# A minibinder for the pEK499-p136 HEPN domain-containing protein

The binder covers a largely hydrophobic helical surface, bordered by charged side chains and a loop, on the pEK499-p136 HEPN domain-containing protein from Hyphomicrobiales.

Target sequence, possibly a single domain: MGSPRQFSREIPKRANRLIKELYDNLPESEDRPFKLKATFLLSAATSIISVPYERSAKNKEHLGDEDHAESIRQATQSAKPISGSSFYSGTWRYYRLDKGQGFPQLATEGFPTAVLEGLQGEDAIDNARAMSCRLFFSNLRNALSHGSVFYLDSDGNSGEDIQVNRFGFVSTDLDKRRKVIGLHIQTVTMAEFRGFLTEWVNWLTNLGNTSSQG

Starting 64-residue minibinder: MSDADNRKFKQVLIKAAEKIEASGDGADQARALIDRLERIPDSSDALARLIPRLVHLYIVAGYS

Modelled complex:
Amino acid sequence: MGSPRQFSREIPKRANRLIKELYDNLPESEDRPFKLKATFLLSAATSIISVPYERSAKNKEHLGDEDHAESIRQATQSAKPISGSSFYSGTWRYYRLDKGQGFPQLATEGFPTAVLEGLQGEDAIDNARAMSCRLFFSNLRNALSHGSVFYLDSDGNSGEDIQVNRFGFVSTDLDKRRKVIGLHIQTVTMAEFRGFLTEWVNWLTNLGNTSSQG
Amino acid sequence: MSDADNRKFKQVLIKAAEKIEASGDGADQARALIDRLERIPDSSDALARLIPRLVHLYIVAGYS
């Protein structure tokens, strides 16, 4: 294969193939923190999310990408609820921390009690389902690109010795003057994130008719 | 966190890099990564630092 013809779909396909070939074969340890497997999944996921998101932007001219860029843009940037998308899978949770509720020190203190309670509440799942496609994908892309992904146990706690069960994706909420007014925090289990990545790559693949894929 | 599990993890990474080396595209970088993986300790921290490099090589192989 000399050069990829459709980067917005080819790179996600390759990254998902790597997950299928290696991630499922990586050792599991049921009695200790397993951050290596989580790190591997996040590293591969960054390309799956960021490449189609960024290359479908209107100001990129879509070099080498086919005429499906508008469909990708609508899927990742529309104001419609993410839960209406066919690739939406897993039980995501969302909480918006307002800046007025305190200024969190997430790197040193983990998630504050208000965030943990907000993410565990009954509204958190419905709030995730109601995220716009734009918010859902921009938060994922920003968190992955900026390293604002937290490894969490099943209760939402972070730390050196936890058993990783969930990812926490965090990005800043900005007003129109680029001032931080809060944080967007969304969580999902590792297994459900793996499943979501597969559904997203399948959706990308089915859009473009990948018969020319070498 | 057993050393045996980390050694198995390391071997999975090495085998993935060997596939890249065999493909020819990125072979020098894949060989360098294999050599480095063989030298580092079987610790989670050491292995974690090399994971992004492997993922990058795998995704871009055959790209240029």

Binder helix 3 lays Ile51, Val55, Tyr58 and Ile59 across target Phe40, Leu18, Ala15 and Ile11, while helix 1 covers target Leu22, Leu26, Pro27 and Leu36. Below, residues are the binder's unless assigned to the target.

All structures and binding outcomes here are computed, not measured. Each mutant is built on and compared with the parent, the best design so far.

## Mutant 1

With Asn6Met + Gly62Asp, the modelled interface improves greatly. On helix 1, Met6 rests against target Leu36, which asparagine only grazed. In the C-terminal loop, Asp62 forms a salt bridge with target Arg17 and a backbone hydrogen bond to target Arg14, although Tyr63 leaves target Phe7. Both mutations plausibly suit their surroundings, one hydrophobic and one basic, and both carry forward.

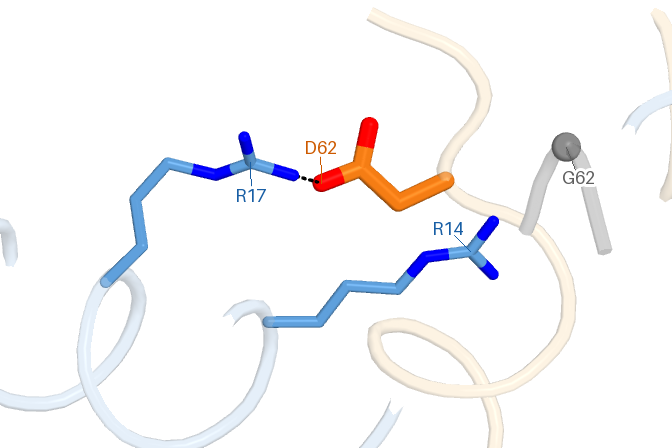
Gly62Asp near target Arg14 and Arg17, with the old binder overlaid on the new pose (old side chain gray, new orange, target blue). Throughout, dashed lines are the polar contacts of just the one model drawn; the text counts only contacts that most of the models share.

## Mutant 2

Val12Ile + Asp45Glu + Ile59Val improves the modelled interface and becomes the parent. Ile12 keeps valine's partners, target Leu22, Asn25 and Leu26, and neither acid at 45 makes steady contact. The shorter Val59 retains target Ile11 and Ala15 and adds packing against target Arg14, perhaps by sitting closer. Met1 also reaches target Pro27. No single mutation can be credited.

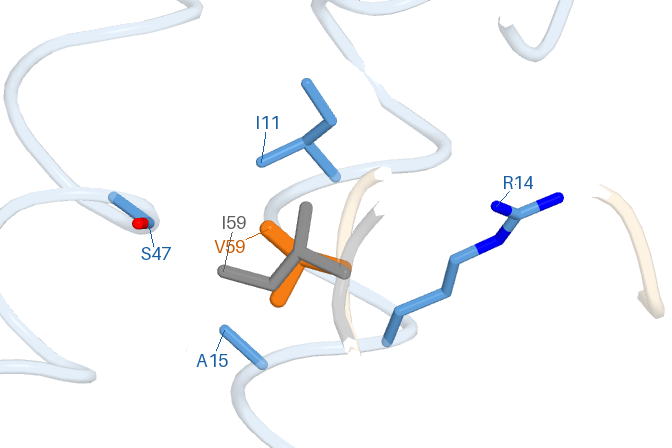
Ile59Val beside target Ile11, Arg14 and Ala15.

## Mutant 3

Under Pro52Thr + Val55Ile + Ala61Gln, the modelled interface deteriorates sharply, leaving no reliable binding mode. Pro52 and Ala61 only skim the target in the parent, whereas Val55 nestles among target Leu18, Phe40, Ser43 and Ala44. Isoleucine may crowd that pocket, or losing proline may reshape helix 3.

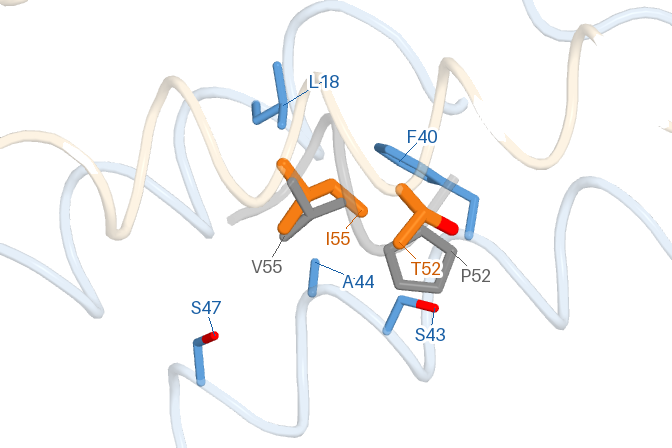
Val55Ile and Pro52Thr near target Leu18, Phe40, Ser43 and Ala44.

## Mutant 4

Ser43Ile + Ala48Asp causes a large deterioration of the modelled interface, and the binder's placement becomes uncertain. The parent's loop residue Ser43 has no stable partner, but Ala48 brushes target Leu36 and Thr39. A carboxylate there would probably shed water without finding a compensating charge.

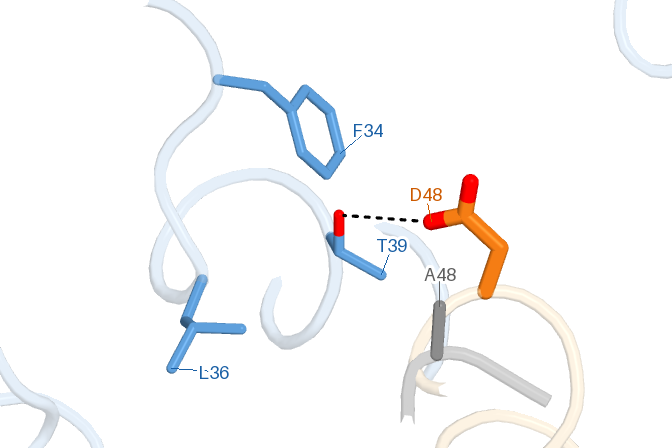
Ala48Asp beside target Phe34, Leu36 and Thr39.

## Mutant 5

With Ile12Leu + Asp62Gly, the modelled interface deteriorates markedly. Leu12 loses target Asn25, and glycine removes the salt bridge that Asp62 makes with target Arg14 in this parent. Met1 and Leu47 also slip off target Leu36. This fits a useful role for the acid, though altered branching at 12 could contribute.

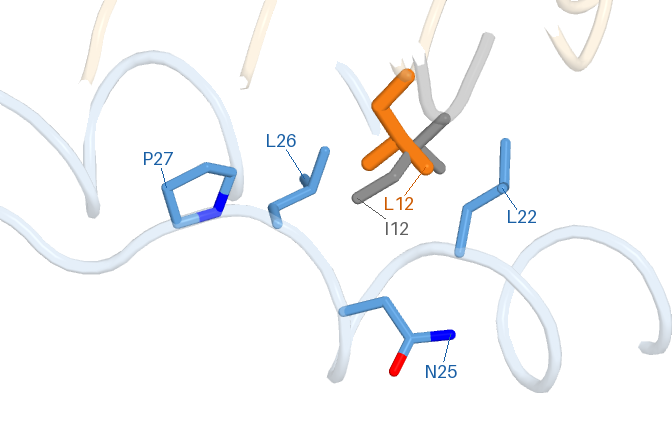
Ile12Leu among target Leu22, Asn25, Leu26 and Pro27.

## Mutant 6

Asp5Glu + Tyr58Val makes the modelled interface deteriorate severely, with no dependable complex predicted. In the parent, Asp5 touches target Pro27, while Tyr58 lies against target Arg14 and Leu18 and hydrogen-bonds to target Glu21. Valine lacks both the ring's reach and its hydroxyl, making it the likelier cause.

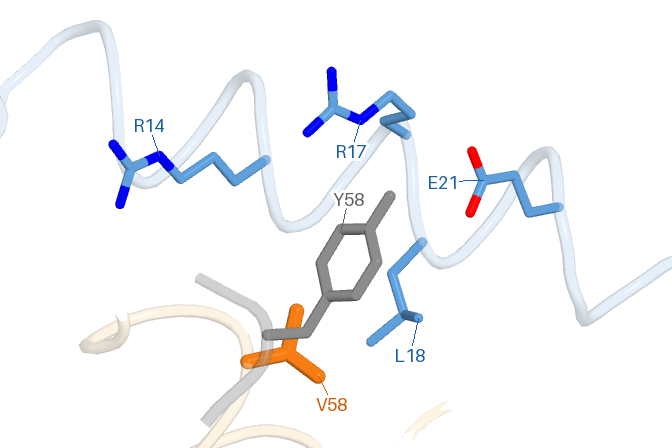
Tyr58Val facing target Arg14, Arg17, Leu18 and Glu21.

## Mutant 7

For Phe9Ala + Asp25Tyr, the modelled interface deteriorates. On helix 1, Phe9 spans target Leu26, Pro27, Leu36 and Lys37; alanine keeps only the proline. Tyr25 loses the loop aspartate's hydrogen bond to the backbone of target Met1, and packing elsewhere on target Leu36 and Thr39 thins. Either mutation could be responsible.

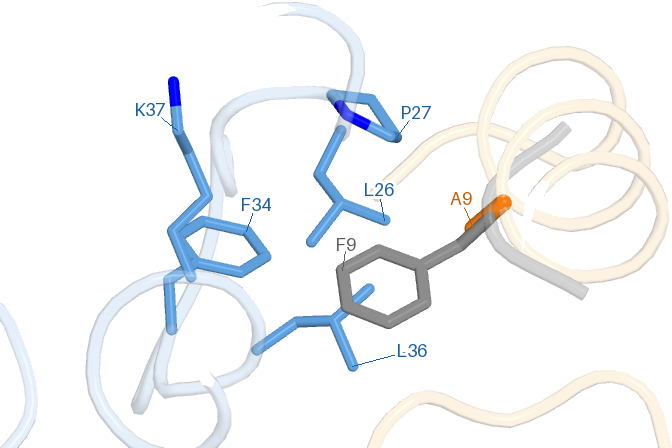
Phe9Ala beside target Leu26, Pro27, Leu36 and Lys37.

## Mutant 8

After Ile51Ala + Val60Thr, the modelled interface deteriorates so far that the binder cannot be placed reliably. The parent's Ile51 covers target Leu36, Thr39 and Phe40, and Val60 touches target Met1. Alanine probably leaves a central hydrophobic gap, while threonine makes an edge contact more polar.

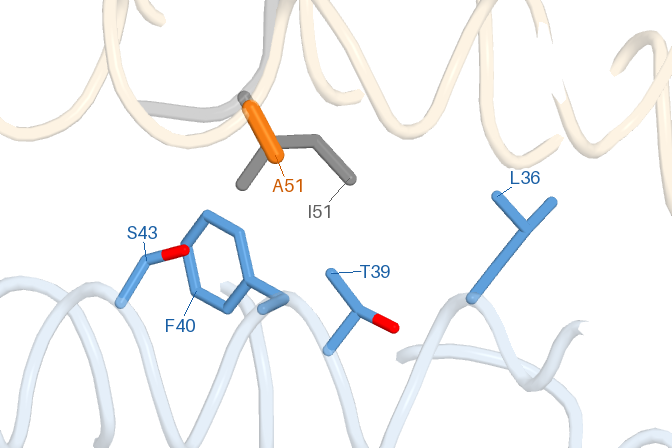
Ile51Ala against target Leu36, Thr39, Phe40 and Ser43.

## Mutant 9

Met1Trp + Met6Ile brings a steep deterioration in the modelled interface. At the N-terminus, Trp1 keeps target Leu36 but gives up target Pro27 and Ser29, and Ile6 loses its hold on that leucine. Flexible methionines may follow this edge more easily than a rigid ring or branched chain.

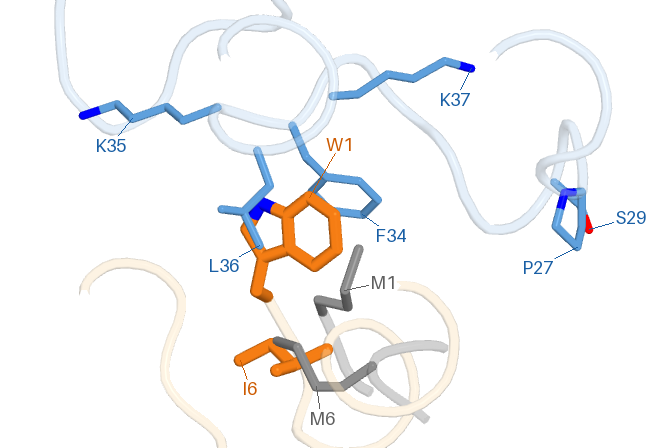
Met1Trp and Met6Ile near target Pro27, Ser29, Phe34 and Leu36.

## Mutant 10

With Phe9Ala + Tyr63Pro, the modelled interface improves, giving a new parent. Ala9 again touches only target Pro27, and position 63 trades a glancing contact with target Arg14 for one with target Arg17. Elsewhere, Lys19 gains a salt bridge to target Glu21, and Tyr58 settles against target Arg17. These gains apparently outweigh lost packing on target Pro27 and Leu36, and Asp62's approach to the like-charged target Glu10.

Mutant 7 shares Phe9Ala, so the accompanying mutations separate the two outcomes. Proline may help by stiffening the C-terminal loop.

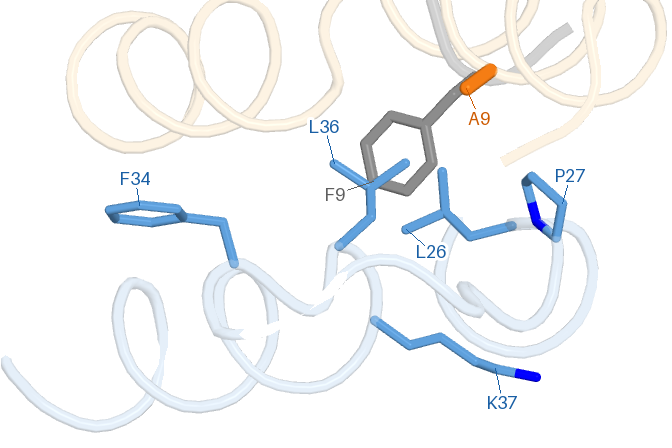
Phe9Ala with target Leu26, Pro27, Phe34, Leu36 and Lys37.

## Mutant 11

Ser43Ile + His56Asn makes the modelled interface deteriorate strongly. Neither position steadily engages the target, before or after. Met1 loses target Leu36 and Tyr58 gains target Arg14, shifts that do not explain so large an effect.

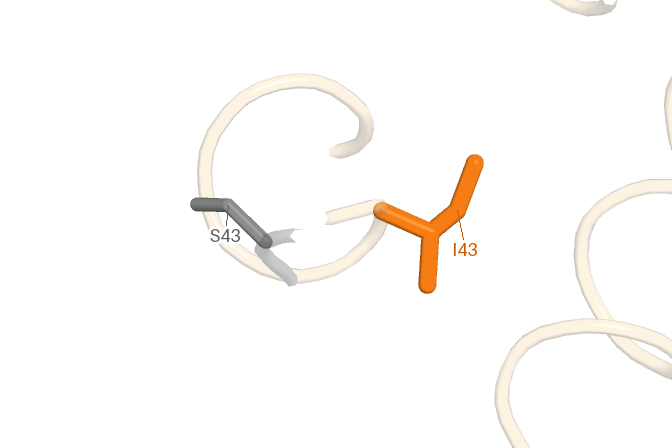
Ser43Ile, with the old binder overlaid on the new pose and no target residue close enough to draw.

## Mutant 12

On introducing Lys19Met + Glu45Gln, the modelled interface deteriorates substantially. Methionine cannot maintain helix 1's salt bridge to target Glu21, and Gln45 drops the contact that glutamate makes with target Phe34 in this parent. Met1 also shifts from target Leu36 to target Pro27. The lost charge pair is a plausible cause, but is not isolated.

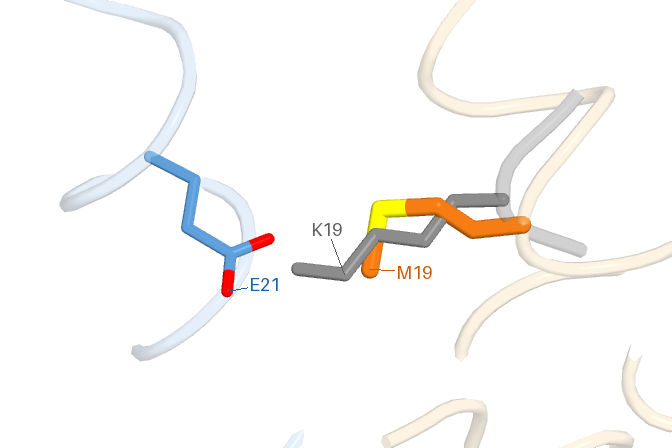
Lys19Met opposite target Glu21.

## Mutant 13

Gly26Tyr + Gln29Glu leaves the modelled interface essentially unchanged, and the parent stays. These positions, in a loop and helix 2, make no lasting target contact in either design, which probably lets them accept added bulk and charge.

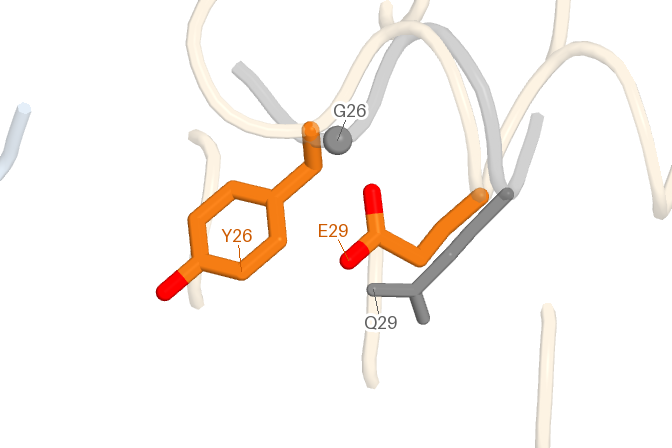
Gly26Tyr and Gln29Glu, with no target residue near enough to show.

## Mutant 14

With Ser44Asn + Ile51Asn + Val55Met, the modelled interface deteriorates drastically, and no trustworthy arrangement emerges. The parent's Ser44 merely grazes target Phe34, but Ile51 and Val55 flank target Phe40. Asparagine at 51 would put a polar amide on this hydrophobic patch, and methionine may be too long for valine's pocket.

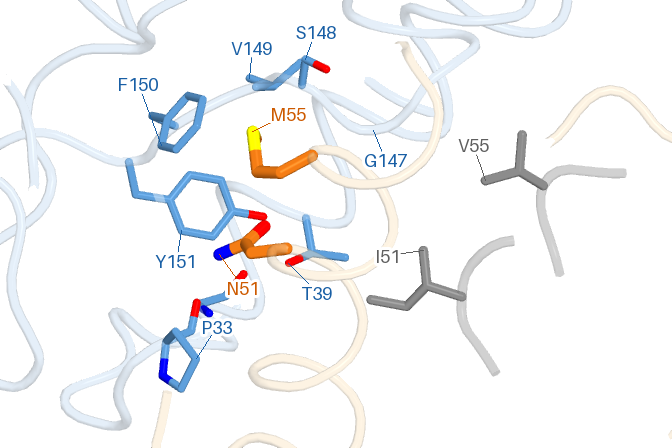
Val55Met and Ile51Asn, with the mutant overlaid on the parent's pose, shown with target Pro33, Lys35, Thr39 and Gly147 through Tyr151.

## Mutant 15

Tyr58Phe + Val59Phe produces a major deterioration of the modelled interface, leaving the binding mode unresolved. Phe58 lacks the hydroxyl of a tyrosine that hydrogen-bonds to target Arg17 and Glu21. Phe59 probably overfills the space beside target Ile11, Arg14 and Ala15, which accommodates valine or isoleucine. Either change might suffice.

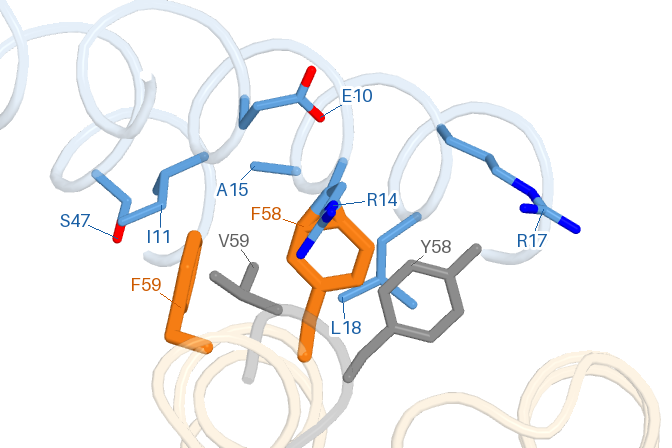
Val59Phe and Tyr58Phe near target Ile11, Arg14, Ala15, Arg17 and Leu18.

## Mutant 16

Under Met6Asn + Val59Ile + Asp62Ile, the modelled interface deteriorates greatly. Position 6 now lacks steady contact with either side chain, and Ile59 loses target Ile11. Ile62 makes a backbone hydrogen bond to target Arg14 but forfeits the salt bridges to target Arg14 and Arg17. New contacts from Ser64 to target Glu10 and Lys13 do not compensate. As in mutant 5, losing the acid is a likely contributor.

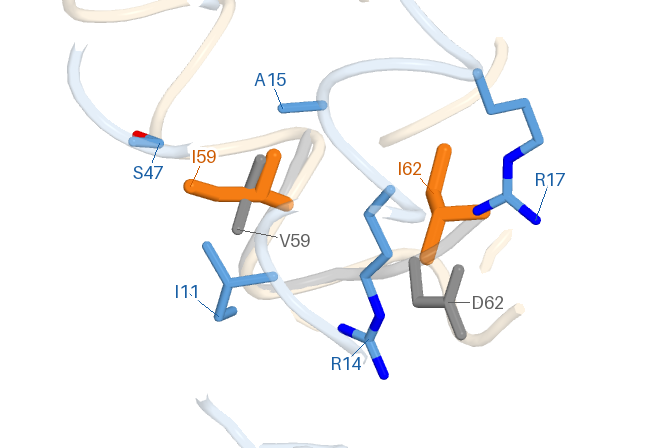
Val59Ile and Asp62Ile beside target Ile11, Arg14, Ala15 and Arg17.

## The resulting design and the target's preferences

Mutant 10 is the best overall, with a confidently modelled interface greatly improved over the start. It carries Asn6Met + Phe9Ala + Val12Ile + Asp45Glu + Ile59Val + Gly62Asp + Tyr63Pro.

Final sequence: MSDADMRKAKQILIKAAEKIEASGDGADQARALIDRLERIPDSSEALARLIPRLVHLYVVADPS

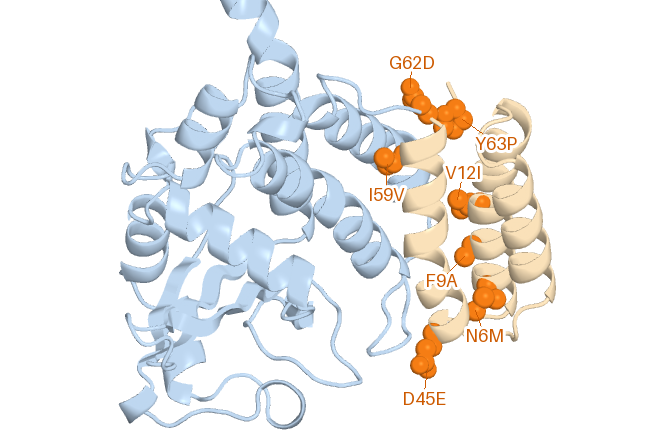
The final complex, with the target pale blue, the binder pale orange and side chains that differ from the start as orange spheres.

The predictions favor compact hydrophobic side chains along helix 3: Ile51 on target Leu36 and Phe40, Val55 on target Leu18 and Phe40, and Val59 on target Ile11 and Ala15. Helix 1 extends this patch with Ile12 and Ala16 around target Leu22, and position 9 need not be aromatic.

At the rim, they favor complementary polar groups: Asp62 for target Arg14 and Arg17, Lys19 for target Glu21, and Tyr58 hydrogen-bonding to target Arg17 and Glu21.

Since every mutant combines mutations, these individual preferences remain inferences. Within that limit, the predictions argue against charge at 48, small or polar residues at 51, extra bulk at 55 or 59, replacing Tyr58, and neutralizing Lys19 or Asp62.